Student: The target is a nucleotidyltransferase from Bacillota.

Target sequence: MSPHKTKRENFIRAVARLDAAVQDYQQYHMESIRDGMIQRFAFSFELAWKALKEYMAEQGVPDLQFPKQILQEAYAAGLIDDQAVWLEMLRARNSMSHIYDDELAAKIAQRIDGVFLPVLQSLVQFFKS

Starting minibinder: QPPKGLSKEQIIAYLRERHRARMRRFQEAKAAGPEAFLAYLLQPMRQMTPEEQVEYAKRAYAQ

Backbone model:
Amino acid sequence: MSPHKTKRENFIRAVARLDAAVQDYQQYHMESIRDGMIQRFAFSFELAWKALKEYMAEQGVPDLQFPKQILQEAYAAGLIDDQAVWLEMLRARNSMSHIYDDELAAKIAQRIDGVFLPVLQSLVQFFKS
Amino acid sequence: QPPKGLSKEQIIAYLRERHRARMRRFQEAKAAGPEAFLAYLLQPMRQMTPEEQVEYAKRAYAQ
Repeated sequence: MSPHKTKRENFIRAVARLDAAVQDYQQYHMESIRDGMIQRFAFSFELAWKALKEYMAEQGVPDLQFPKQILQEAYAAGLIDDQAVWLEMLRARNSMSHIYDDELAAKIAQRIDGVFLPVLQSLVQFFKS
Repeated sequence: QPPKGLSKEQIIAYLRERHRARMRRFQEAKAAGPEAFLAYLLQPMRQMTPEEQVEYAKRAYAQ
């Protein structure tokens, strides 16, 4: 038996690690750093919707199982803003099973740096409040 | 989406209200008969692109 950590606790930690990778990528535009940042984004996004699911279940709303449903409900209830950005993150995460293309990787990296990280950080602040 | 500036407690109340409404629709679909109930249970997929349906199935399969 291991110590329990909530999905929210894991999410908060994952976003901090993503932030560090974004800072490294801003300083050193290397493919290996970019690829590591993209993997930390994927992990952080998975934890984001799982943390939302966990939070909603704890509040007596256990009926939603899938990431798009969870994100749409979180937006409708006011847990998150920027629904278009969250759905873009879902599409970016889903596209990563086929990411052999440097142009796609560079595009996703630019979106992580400029748009996705601040939105994930806003959810971190919601959970810490 | 609710008005901006809601407290955490108010957001939770919206979550619960929306959940009750979904459970009511579930009960109504069930009472309407087996075809209506099946359509209700499959509704999430009807709103998805083929790519989203594949990902939906992958995540369901991984559970």

Tutor: All the structures and binding outcomes here are predictions from modelled complexes, not measurements.

Student: In the binder's third helix, E55 rests against target N94. Does E55I reduce the predicted affinity?

Tutor: Yes, it reduces it, so the starting design stays the baseline. The isoleucine lies against target F66 instead, and binder R22 loses touch with target L64. The new hydrophobic contact may not make up for that rearrangement in this design.

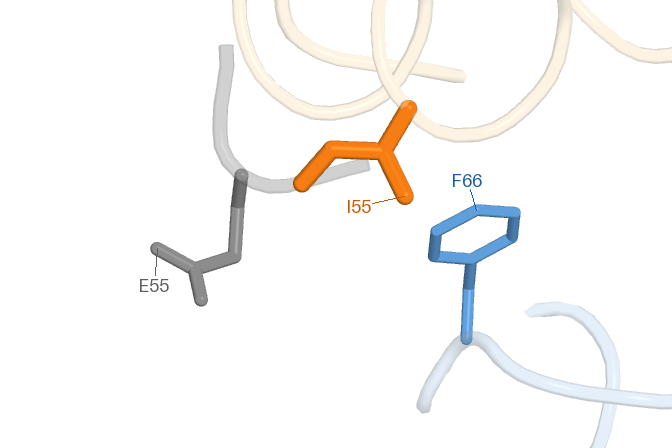
E55I beside target F66, with the old side chain in gray, the new one in orange and the target in blue. Only one of the repeated predictions is pictured each time, with dashes for its possible hydrogen bonds; the text follows the consensus of the predictions, so the two can differ.

Student: Binder I11, in the first helix, sits against target G78 and L79. Is the I11W mutant predicted to bind more strongly?

Tutor: No, it appears to bind far more weakly, and it has no reliable placement on the target. Tryptophan is probably too bulky for the space isoleucine fills.

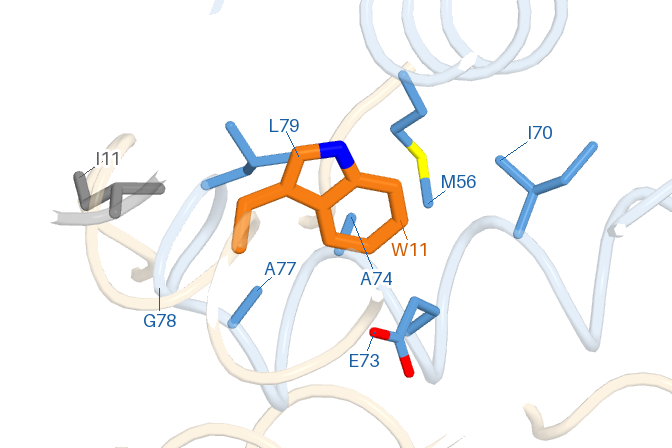
I11W overlaid on the baseline pose, near target M56, A77, G78 and L79.

Student: Further along that helix, H19 touches target V61 and hydrogen-bonds to target D63. Is H19K tolerated without loss of affinity?

Tutor: No, much of the predicted affinity is lost, and no convincing complex emerges. Lysine could in principle pair with D63, but a flexible chain may be a poor substitute for a ring against V61.

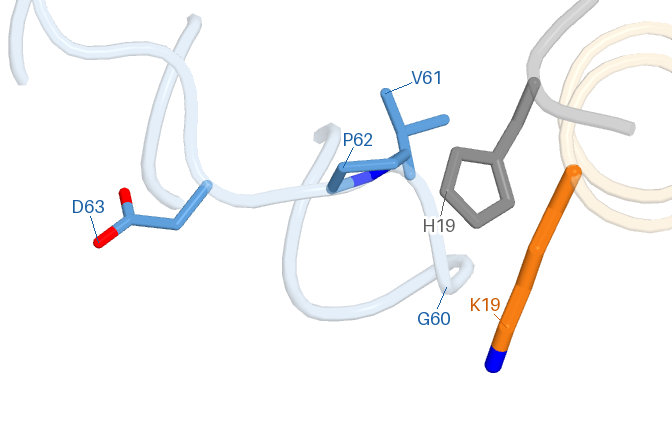
H19K beside target G60, V61, P62 and D63.

Student: Binder I12 touches target Q59, binder L15 nestles among target M56, V61, E73, A77 and L79, and binder K58 grazes target S97. What's the binding outcome of I12N+L15I+K58I?

Tutor: No meaningful shift is predicted, so the baseline stands. N12 keeps Q59 and hydrogen-bonds to target Y55, I15 meets target Y55, M56, Q59 and L79, and I58 has no stable partner. Binder H19 loses target D63. Gains and losses may cancel, with isoleucine preserving the hydrophobic character of position 15.

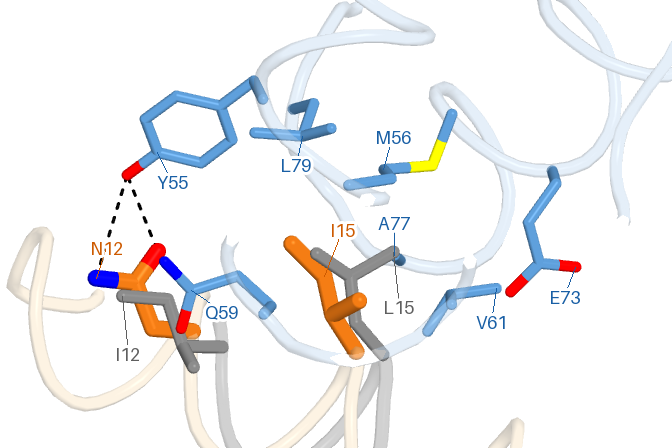
I12N+L15I among target Y55, M56, Q59 and L79.

Student: Back at binder L15, in that patch around target M56 and L79, should L15K be avoided?

Tutor: Yes, predicted binding drops sharply, and the binder finds no dependable position. The likely cost is burying a charge among mostly nonpolar side chains.

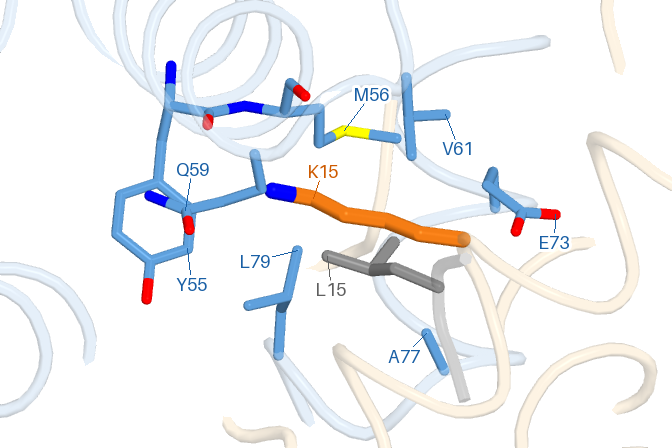
L15K overlaid on the baseline pose, among target M56, V61, A77 and L79.

Student: Binder I12 contacts target Q59, binder H19 target V61 and D63, and binder E55 target N94. Does I12V+H19A+E55G reduce affinity?

Tutor: Yes, the predicted reduction is large, and the bound arrangement is uncertain. Alanine removes the ring at 19 and glycine can weaken a helix, but the blame can't be assigned to one mutation.

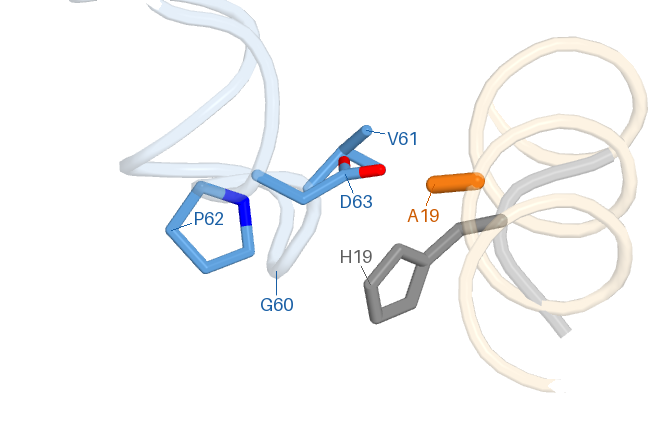
H19A overlaid on the baseline pose, beside target V61, P62 and D63.

Student: Binder R16 hydrogen-bonds to the backbone of target Q59, and binder E55 touches target N94. Binder R59 forms a salt bridge with target E46, against target P67 and near the like charge of target R93. Is R16S+E55S+R59V predicted to bind more strongly?

Tutor: No, it appears far weaker, with no trustworthy pose. The shorter side chains probably can't reach the old partners, and serine and valine also suit helices less well.

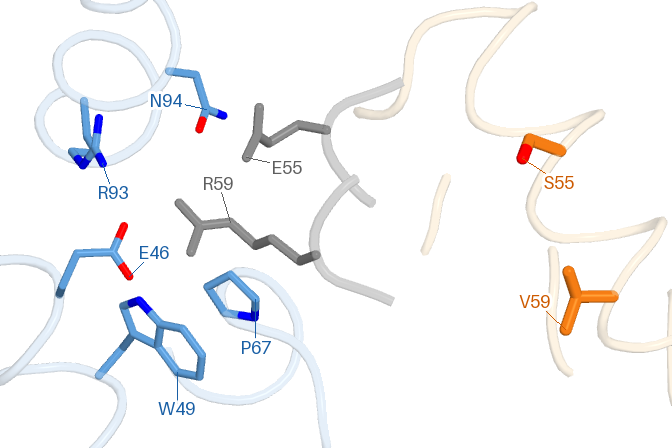
E55S+R59V overlaid on the baseline pose, near target E46, P67, R93 and N94.

Student: K4, in the binder's opening loop, pairs with target D81, and binder I11 rests on target G78 and L79. Binder R22 forms salt bridges with target D63 and E73. Is K4Y+I11M+R22H tolerated?

Tutor: No, predicted affinity falls steeply, and the mutant can't be placed with confidence. Removing two positive charges that face acidic residues is a plausible cause, though methionine may contribute.

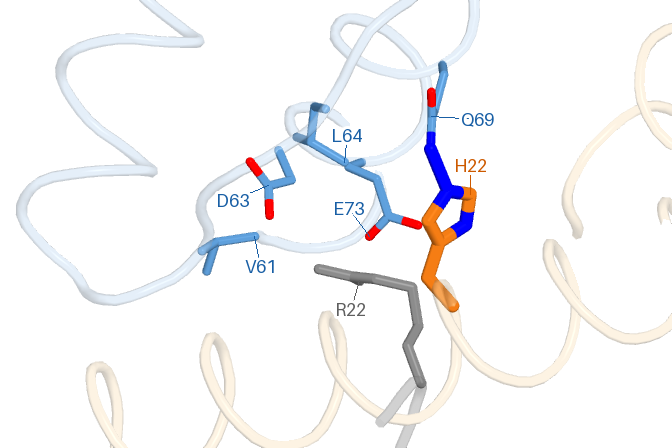
R22H near target D63, L64 and E73.

Student: In the binder's first helix, Y14 leans on target A77. What's the binding outcome of Y14S?

Tutor: A predicted improvement, and this mutant becomes the baseline. Serine still touches A77, so the large ring seems unnecessary. Binder Q1 loses its hydrogen bonds to target Y75, I80 and D81, and the contacts don't explain the gain.

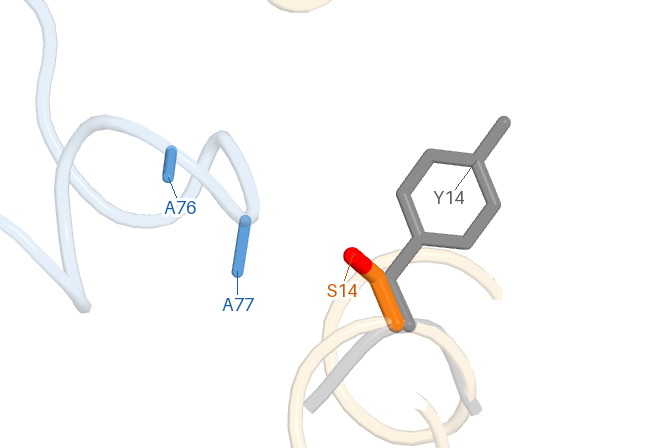
Y14S beside target A76 and A77.

Student: In this baseline, E52 on the binder's third helix only brushes target F66. Should E52Q be avoided?

Tutor: Not necessarily; it's predicted to be neutral, and the baseline keeps E52. Glutamine settles against F66. An uncharged amide may suit that aromatic surface, but not enough to matter alone.

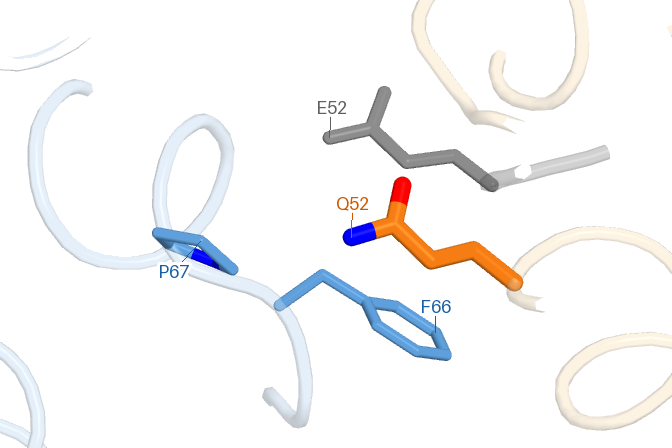
E52Q beside target F66 and P67.

Student: Binder R22, in the first helix, bridges target D63 and E73 and touches target L64. Does R22N reduce affinity?

Tutor: Yes, the prediction is a large reduction. Asparagine scarcely reaches E73, both salt bridges vanish, and binder H19 and M23 lose contact with D63. Arginine's length and charge seem to hold this part of the interface together.

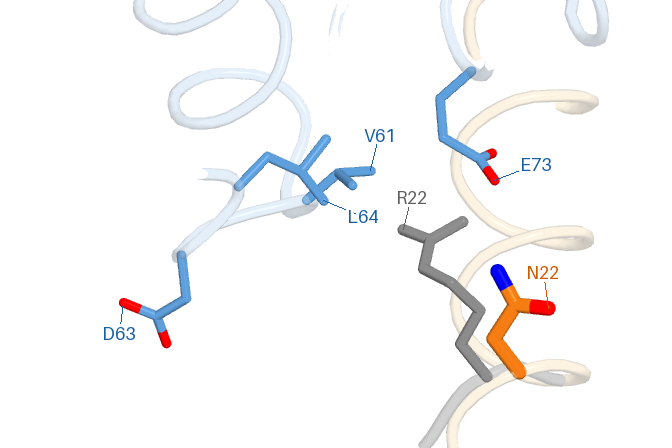
R22N near target V61, D63, L64 and E73.

Student: Binder H19 still touches target V61 and hydrogen-bonds to target D63. Binder E52 skims target F66, where binder E55 now rests too. Is H19Y+E52Q+E55I predicted to bind more strongly?

Tutor: Yes, it appears to bind far more strongly, and it becomes the baseline. Y19 gives up the hydrogen bond but lies across target V61, P62 and D63. Q52 and I55 both meet F66, which binder Y56 leaves, and binder Q47 gains a hydrogen bond to target Q72.

The larger ring may cover the target's loop better. E52Q alone is neutral and E55I is unfavorable in the starting design, so the gain could come from tyrosine or from the combination; no mutant isolates H19Y.

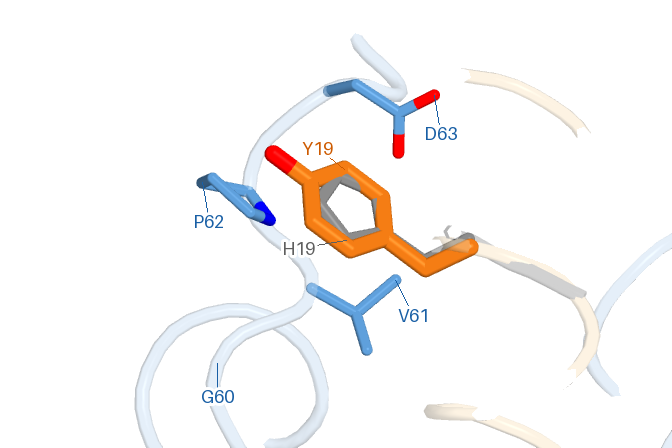
H19Y beside target G60, V61, P62 and D63.

Student: Next door, binder R18 lies against target E73 and A77 and forms a salt bridge with E73. Is R18W tolerated without loss of affinity?

Tutor: No, the predicted loss is large, with no clear binding mode. Tryptophan can't supply the salt bridge, and its rigid bulk may fit poorly against the target's helix.

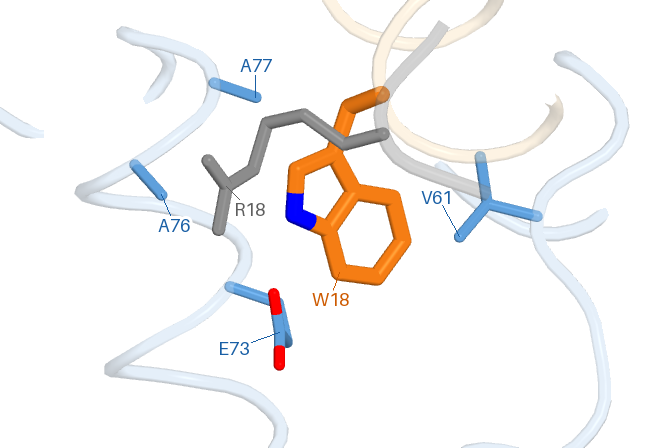
R18W near target V61, E73, A76 and A77.

Student: P2, in the binder's opening loop, grazes target G78. Binder I11 sits on target G78 and L79, and binder I12 on target Q59. What's the binding outcome of P2H+I11Y+I12T?

Tutor: A large predicted reduction, without a credible pose. As with I11W, an aromatic ring may crowd position 11, although the other two mutations could share the responsibility.

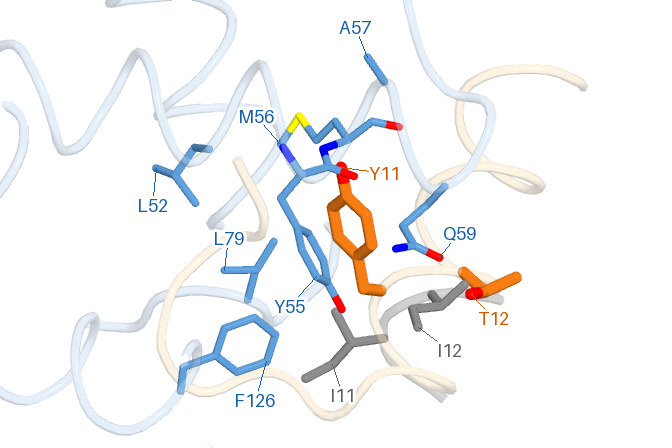
I11Y+I12T overlaid on the baseline pose, near target Y55, M56, Q59 and L79.

Student: Binder K8 touches target Y55 and F126 and hydrogen-bonds to the backbone of target F126 and S129. Binder L15 now contacts target M56 and A77, and binder R59 target Q65. Should K8Q+L15V+R59K be avoided?

Tutor: Yes, predicted binding drops a long way. Q8 keeps F126 but loses the backbone bonds, V15 touches target M56 and V61, and K59 adds a hydrogen bond to Q65. Binder R22 loses target L64, and binder Q47 its bond to target Q72. A looser hold on the target's C-terminus or a less well filled hydrophobic patch could each contribute.

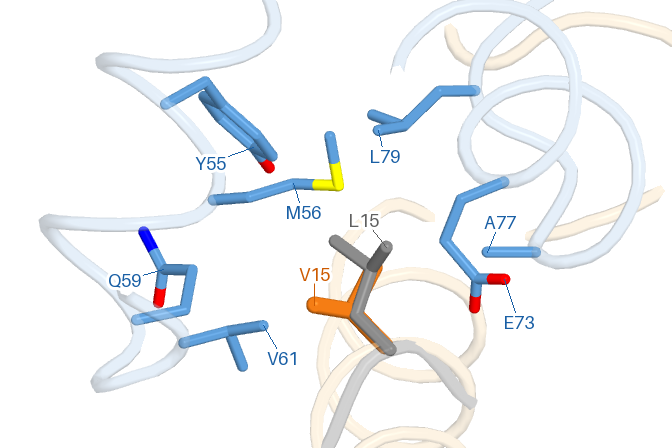
L15V among target M56, V61, A77 and L79.

Student: L6, in the binder's opening loop, makes only glancing contact with target A77 and G78. Does L6Q reduce affinity?

Tutor: No, predicted affinity stays about the same, and the baseline is unchanged. Glutamine touches the same residues just as lightly, which suggests this position contributes little.

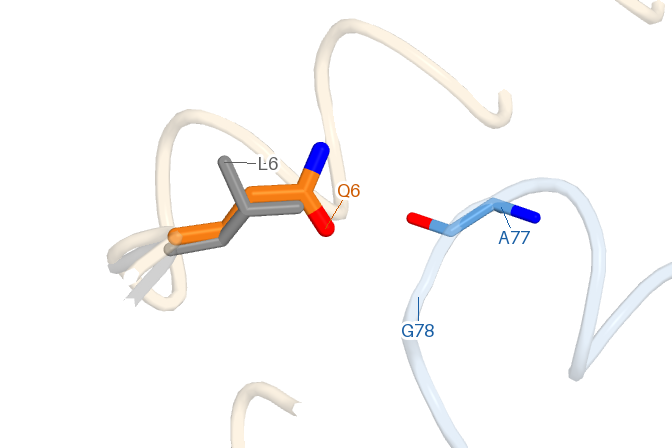
L6Q beside target A77 and G78.

Student: Which design comes out best overall?

Tutor: The one carrying Y14S+H19Y+E52Q+E55I. It is predicted to bind far better than the start, with a confidently modelled interface.

Its sequence: QPPKGLSKEQIIASLRERYRARMRRFQEAKAAGPEAFLAYLLQPMRQMTPEQQVIYAKRAYAQ

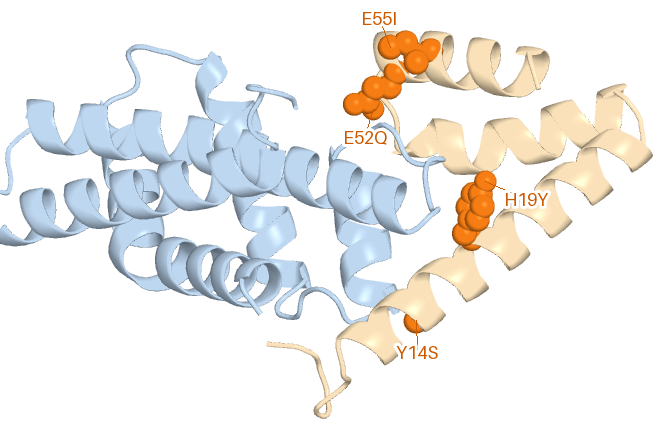
The whole final complex, with the target in pale blue, the binder in pale orange and the side chains of Y14S+H19Y+E52Q+E55I as orange spheres.

Student: What does this target want from a binder?

Tutor: The predictions favor an interface carried mainly by the binder's first helix. It wants medium-sized aliphatic side chains facing the patch around target M56, A77 and L79: isoleucine at 11, and leucine or perhaps isoleucine at 15. Arginines at 18 and 22 pair with target E73, and R22 also reaches target D63. A small serine is preferred to tyrosine at 14, while a ring seems to suit 19, with tyrosine in the best combination.

That combination also sets binder Q52 and I55 against target F66, though neither helps as a single mutation. Binder K8 and R16 hydrogen-bond to the target's backbone and look worth keeping, on the evidence of combined mutants only.

The predictions argue against aromatic bulk at binder positions 11 and 18, lysine at 15 or 19, and a short, uncharged side chain at 22.